# Antibody substitutions against a GIY-YIG endonuclease

Target, a GIY-YIG endonuclease from Orbiliaceae: MPRAKKPTVDKLVATEVPTGRTDSAIIITLSKEELQKYIDREKTYFFRINPWNQNVTKVWLYIKDPIKCITHVAVVGPLKARGDLGPLGRSNAAFNSGILNNGRHKFKAAYEVTSILKLAREMEFMHIIENRYSKPTANGNVYADKMMSDELEEVPLQIIF

Starting Fv (heavy chain H:, light chain L:, each numbered sequentially; target residues take no prefix): VH: QLQLQESGPGLVKPSETLTLTCTVSGGSISSREAYWVWIRQPPGKGLEWIGHIFYEGVTNYNPSLKSRVTVSVDTSKNQFSLKLNSVAATDTALYYCARRSLSSSKRAIDIWGQGTLVTVSS VL: QSALTQPASVSGSPGQSITISCTGTSSDIGRYDKVSWYQQHPGKAPELMIYKVSNRPSGVSDRFSGSKSGNTASLTISGLQAEDEADYYCSSTNVLSQEVFGGGTKLTVL

Predicted starting complex, target first:
Amino acid sequence: MPRAKKPTVDKLVATEVPTGRTDSAIIITLSKEELQKYIDREKTYFFRINPWNQNVTKVWLYIKDPIKCITHVAVVGPLKARGDLGPLGRSNAAFNSGILNNGRHKFKAAYEVTSILKLAREMEFMHIIENRYSKPTANGNVYADKMMSDELEEVPLQIIF
Amino acid sequence: QLQLQESGPGLVKPSETLTLTCTVSGGSISSREAYWVWIRQPPGKGLEWIGHIFYEGVTNYNPSLKSRVTVSVDTSKNQFSLKLNSVAATDTALYYCARRSLSSSKRAIDIWGQGTLVTVSS
Amino acid sequence: QSALTQPASVSGSPGQSITISCTGTSSDIGRYDKVSWYQQHPGKAPELMIYKVSNRPSGVSDRFSGSKSGNTASLTISGLQAEDEADYYCSSTNVLSQEVFGGGTKLTVL
Repeated sequence: MPRAKKPTVDKLVATEVPTGRTDSAIIITLSKEELQKYIDREKTYFFRINPWNQNVTKVWLYIKDPIKCITHVAVVGPLKARGDLGPLGRSNAAFNSGILNNGRHKFKAAYEVTSILKLAREMEFMHIIENRYSKPTANGNVYADKMMSDELEEVPLQIIF
Repeated sequence: QLQLQESGPGLVKPSETLTLTCTVSGGSISSREAYWVWIRQPPGKGLEWIGHIFYEGVTNYNPSLKSRVTVSVDTSKNQFSLKLNSVAATDTALYYCARRSLSSSKRAIDIWGQGTLVTVSS
Repeated sequence: QSALTQPASVSGSPGQSITISCTGTSSDIGRYDKVSWYQQHPGKAPELMIYKVSNRPSGVSDRFSGSKSGNTASLTISGLQAEDEADYYCSSTNVLSQEVFGGGTKLTVL
């Protein structure tokens, strides 16, 4: 099989930060089952098509149907490009090679999940909509608007790991 | 005006458990915008954060002490407590309780108790 | 061990300005606005002087100011007075909601 070209971290283009949103906090969407795999340390990397802004310090986790709440926050390591992950595990190998099931692996960016913390108070989807906060999407890197981020930062956090 | 007062024994024997209580007055411990904090200061040395608790039970601890520390809250008595297991001479310190504001406009430890000296000695 | 580095001591004469540094990493100071400074006189509890890098609580003299550059936060005291003689601690809240203190700086007013 042909070897996929490895982009360096410097060549990856981050998702742009829209006007009125912070560059320090992002929202990504997981299923309940996916969240549990990160909590159980079965998964250790977030894989993304595009990286997020380098100033992001916290990754807020919106858990989709039936939960529909931001319930957790993740702390992540530095941006990794293809070839940068340790050799163990099928996910790391597929990401590094750029090949998954004899096809092209679409993800070009990876972030190690170094900690997960649970919010003492979940932020419900209806609260997000009623306040016109940044709406979670299934696959996007969604930057929090500034008021949303301030509210999230007031919530007590319990370290899971 | 919110005030914090530490109470507990001044002397604890090595290997025993230190238990301290902080009584909150002039305000409620059931605050959505506060962590209730324990900090210690060995004689002649600097401040060391021990841990904190949110009134609904969420705790965070200093990793160097985590294996020996429990912080708890009793909202009916407006109190929170520190339990430190298996104490040694190095646990001799002035122990403070404090309040950390979670408000986005501050996010700092803004109210301190007076401190209580705990000596670990045979 | 403290993750934030402060000088052990600084000194100044009445009327001078002095600066106390607090150096950490990008994960505690460099990327965050959650730096605080505390003053502690002998035999007394610490008192909040500066929060969120540069804000003063009500009742704290405007002679006290805070700033940050890269991974270093600074406390500056202008118009130094005898009562400023105390220990000064910086702190930061890290991304895990843990509080980290500097080792403390003894300020002597000559």

All structures and binding outcomes here are computed predictions, not measurements.

## Round 1: R to W at position H:32

What does tryptophan do here in CDR-H1?

Prediction: The modelled interface deteriorates sharply. H:R32 lies against R121 despite their shared positive charge. Tryptophan removes that repulsion but yields no reliable pose, leaving the cause unclear.

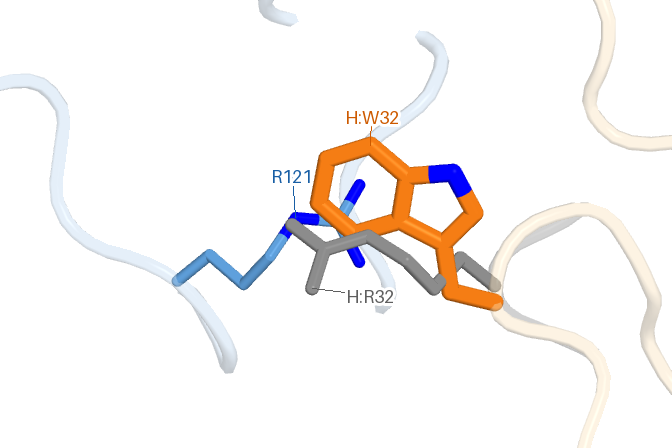
R to W at position H:32, with the old side chain gray, the new one orange and target R121 blue. Dashes in these pictures mark polar contacts in a single prediction; the text counts only contacts that most of the models share.

## Round 2: V to S at position H:58

How does a small polar residue fare in CDR-H2?

Prediction: Predicted affinity decreases greatly. H:V58 rests against Q158, whereas the serine variant cannot be placed with confidence. Serine may offer too little nonpolar surface.

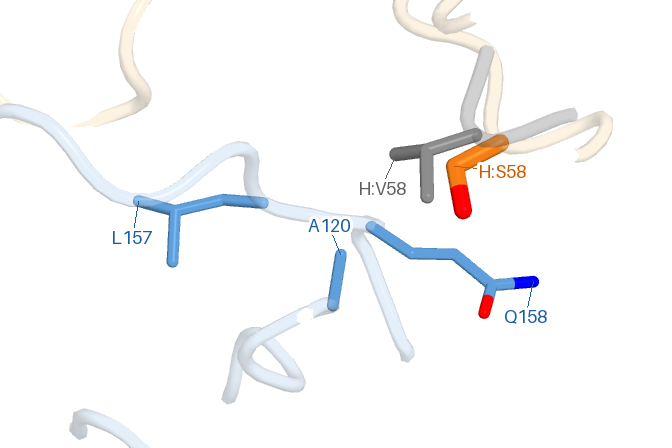
V to S at position H:58, with A120, L157 and Q158.

## Round 3: S to L at position L:97

What follows from adding hydrophobic bulk to CDR-L3?

Prediction: The variant is expected to be a much weaker binder. L:S97 only grazes L157, and leucine leaves the pose uncertain, perhaps because room is limited.

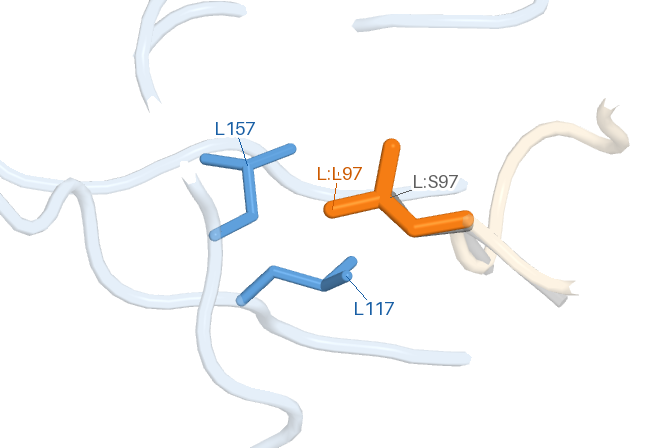
S to L at position L:97, with target L117 and L157.

## Round 4: F to W at position H:54, R to N at H:107, S to F at L:97

What happens when CDR-H2, CDR-H3 and CDR-L3 change together?

Prediction: The modelled interface deteriorates severely. Beforehand, H:F54 packs against P156, H:R107 meets E153 and L:S97 skims L157. Afterwards there is no dependable pose, and no single substitution can be blamed.

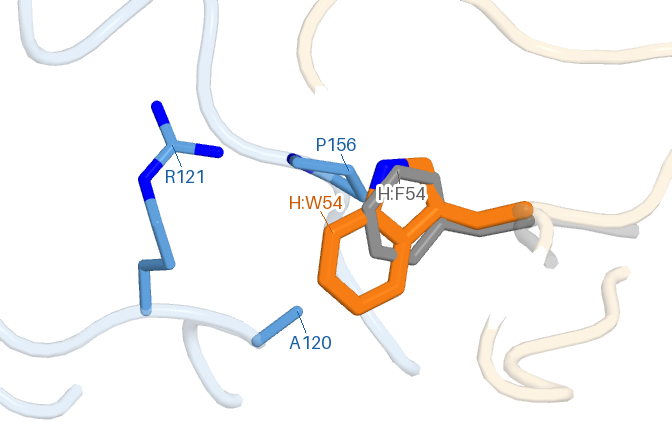
F to W at position H:54, with A120, R121 and P156.

## Round 5: R to Y at position H:32, R to S at H:107, S to R at L:97

What if two heavy-chain loops lose arginine while CDR-L3 gains it?

Prediction: A much weaker binder is expected. The original residues contact R121, E153 and, faintly, L157, but the variant's placement is unresolved. Every enlargement of L:S97 has accompanied a large loss, though only round 3 isolates one.

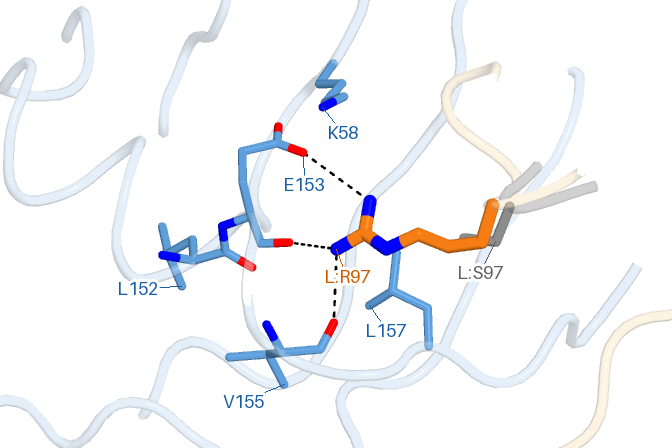
S to R at position L:97, with K58, E153 and L157.

## Round 6: T to H at position H:59, N to L at H:60, Q to A at L:98

How do these CDR-H2 and CDR-L3 substitutions suit the target's L157–I159 strand?

Prediction: Predicted affinity decreases steeply. H:H59 keeps the backbone hydrogen bond to Q158, H:L60 trades a hydrogen bond to the L157 backbone for packing on I159, and L:A98 loses a faint I159 contact. Elsewhere, H:R107 leaves E153 and L:R31 loses its bond to V56. The new packing may not repay these losses.

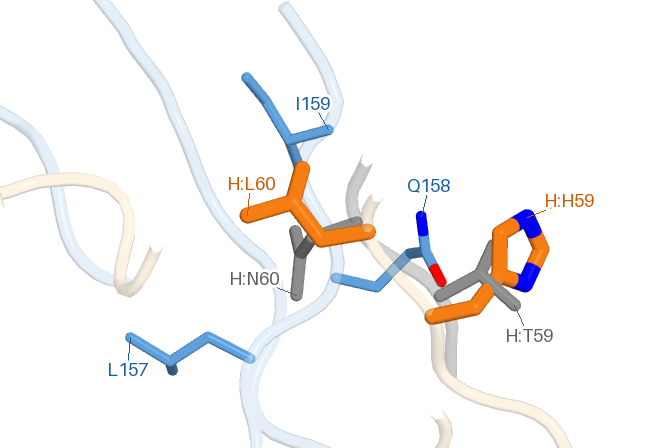
N to L at position H:60 and T to H at H:59, with L157, Q158 and I159.

## Round 7: E to Y at position H:33

What does an aromatic ring do in place of this CDR-H1 acid?

Prediction: The modelled interface improves. H:E33 sits near the similarly negative E154, whereas tyrosine packs against that helical residue, probably replacing repulsion with useful contact. H:Y33 enters the working design, until now unchanged.

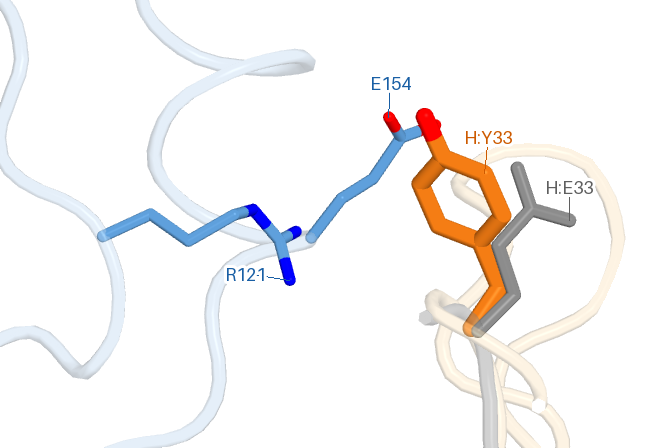
E to Y at position H:33, with R121 and E154.

## Round 8: R to F at position L:31

How does a ring fare in place of this CDR-L1 arginine?

Prediction: This is expected to be a far weaker binder than the working design. L:R31 hydrogen-bonds to the Q54 and V56 backbones and rests on T57. Phenylalanine's side chain cannot make those bonds. In a different pose, it packs against K58, V73, V75 and L157, and its backbone bonds to K58.

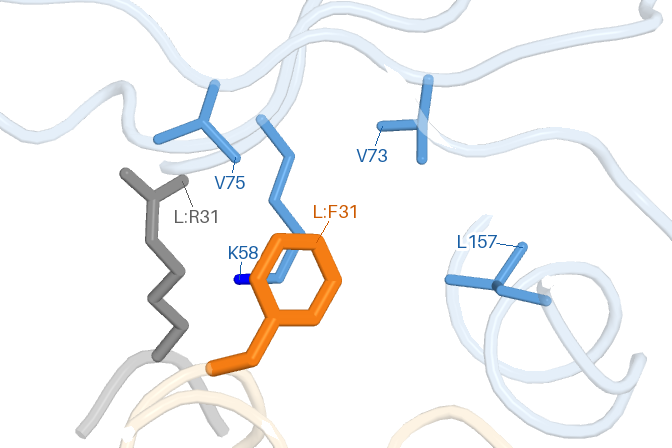
R to F at position L:31, the old binder overlaid on the new pose, with K58, V73, V75 and L157.

## Round 9: S to H at position H:103

What does a larger side chain change here in CDR-H3?

Prediction: Predicted affinity is essentially unchanged. Serine and histidine both merely brush E154, suggesting that neither contributes much. The working design keeps serine.

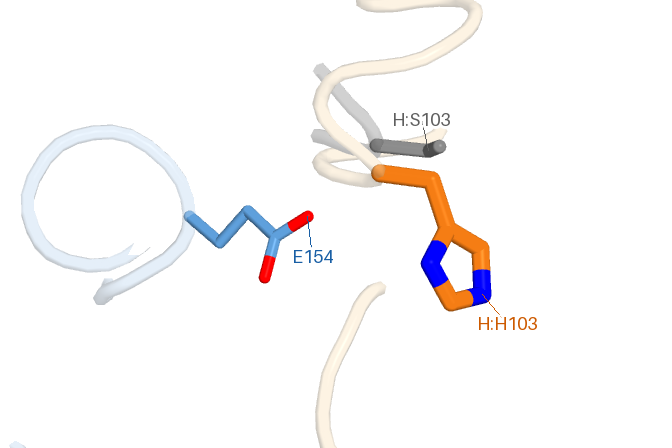
S to H at position H:103, with E154.

## Round 10: Y to E at position H:35, V to I at H:58, S to G at H:105

What comes of one substitution in each heavy-chain CDR?

Prediction: Predicted affinity increases. H:E35 only grazes P156, giving up tyrosine's packing there and its hydrogen bond to the L157 backbone. H:I58 reaches A120 as well as Q158, and H:G105 skims D150, E153 and E154, where serine had no lasting contact.

Nearby, H:R107 gains a salt bridge to E153 and a bond to its backbone, though it approaches the positive K58. H:S104 loses its packing on D150 and E154 and its side-chain bond to E154. Glycine may let CDR-H3 resettle, but the effects cannot be separated. All three substitutions are carried forward.

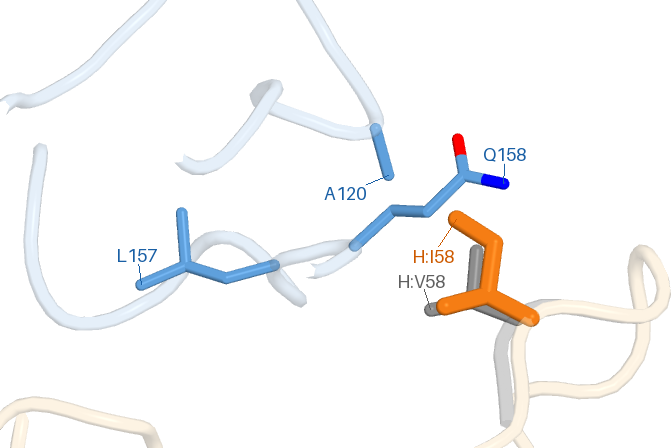
V to I at position H:58, with A120, L157 and Q158.

## Round 11: E to D at position H:35

What if this CDR-H1 acid is one carbon shorter?

Prediction: The modelled interface deteriorates greatly. The faint P156 contact disappears, H:F54 and H:I58 leave A120, and H:R32 loses its backbone bond to R121. New salt bridges (H:E56 with R121, L:K34 with E153) and a bond from L:R31 to V76 apparently do not compensate. The damage may therefore be indirect.

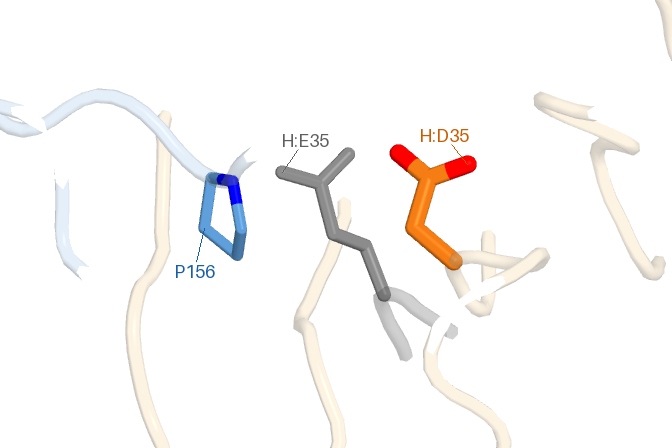
E to D at position H:35, with P156.

## Round 12: I to T at position H:58

How does threonine compare with isoleucine in CDR-H2?

Prediction: The modelled interface holds about level. Threonine keeps the Q158 packing but not A120. H:T59 gains a backbone bond to Q158 and L:Q98 meets I159, while L:K52 loses its salt bridge to D150. Valine, isoleucine and threonine all branch at the beta carbon, unlike serine, so shape may matter most. The working design retains isoleucine.

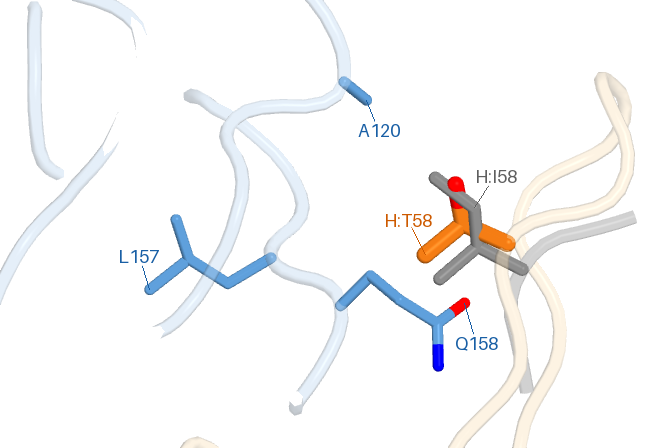
I to T at position H:58, with A120, L157 and Q158.

## Round 13: R to N at position L:31

What does a short, neutral amide do in CDR-L1?

Prediction: A stronger binder is expected. Arginine bonds to the Q54 and V56 backbones and lies against N55 and T57, while asparagine simply packs against N55 and V56. H:G105 also gains a backbone-to-backbone bond with D150, and L:V95 meets K58. A compact residue may let neighbouring loops settle closer. L:N31 joins the working design.

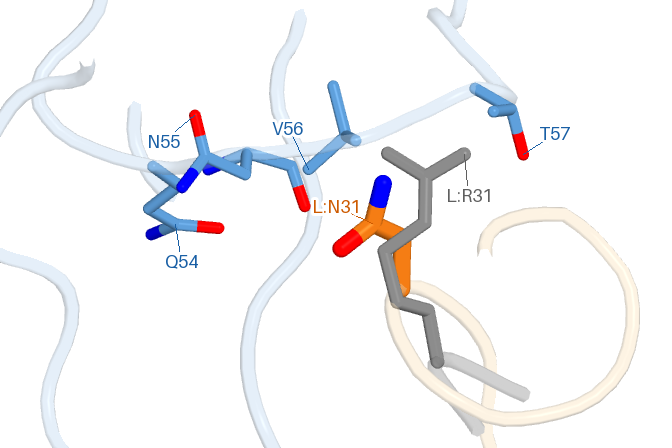
R to N at position L:31, with Q54, N55, V56 and T57.

## Round 14: R to S at position H:32, L to G at H:102, N to K at L:31

What if CDR-H1 and CDR-H3 shed bulk while CDR-L1 gains charge?

Prediction: Predicted affinity decreases sharply. In the working design, H:R32 engages R121, H:L102 covers E154 and P156, and L:N31 meets N55 and V56. The variant has no trustworthy pose. Lost packing is a plausible cause, but each substitution's share is unknown.

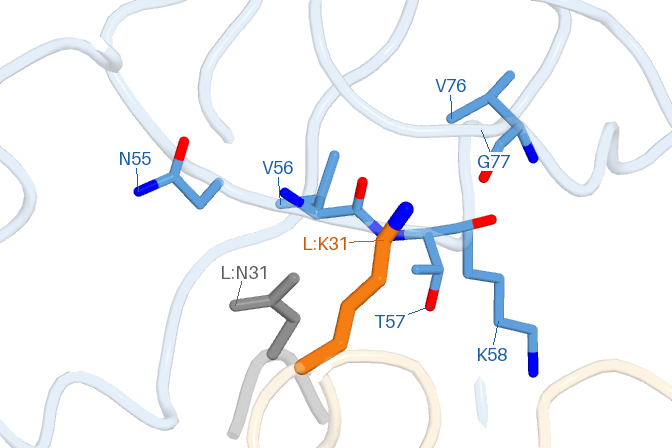
N to K at position L:31, the variant overlaid on the earlier design's pose, with N55, V56, T57 and K58.

## The resulting design

The best design comes from round 13 and carries H:Y33, H:E35, H:I58, H:G105 and L:N31. It is expected to be a far stronger binder than the start, with a confidently modelled interface.

Final sequence: VH: QLQLQESGPGLVKPSETLTLTCTVSGGSISSRYAEWVWIRQPPGKGLEWIGHIFYEGITNYNPSLKSRVTVSVDTSKNQFSLKLNSVAATDTALYYCARRSLSSGKRAIDIWGQGTLVTVSS VL: QSALTQPASVSGSPGQSITISCTGTSSDIGNYDKVSWYQQHPGKAPELMIYKVSNRPSGVSDRFSGSKSGNTASLTISGLQAEDEADYYCSSTNVLSQEVFGGGTKLTVL

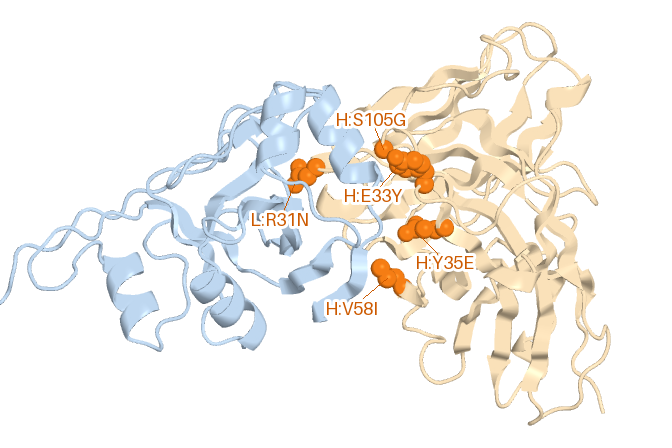
The final complex, target pale blue and binder pale orange, with side chains that differ from the start as orange spheres.

## What this target wants

Along the acidic D150–E154 helix, the predictions favor neutral packing and positive partners: tyrosine rather than glutamate at H:33, H:R107 paired with E153, and L:K52 with D150. The backbones of H:S104 and H:G105 add hydrogen bonds.

Around that helix, they favor hydrophobic H:F54 and H:L102 against P156, a beta-branched residue at H:58 against Q158, and arginine at H:32 despite its charge beside R121. In the light chain, compact, neutral L:N31 suits the N55–V56 loop, L:Y32 bonds to K58 and E153, and L:V95 covers K58 and V75.

The predictions disfavor tryptophan at H:32, aspartate at H:35, serine at H:58, phenylalanine at L:31, and leucine, or possibly any bulky residue, at L:97.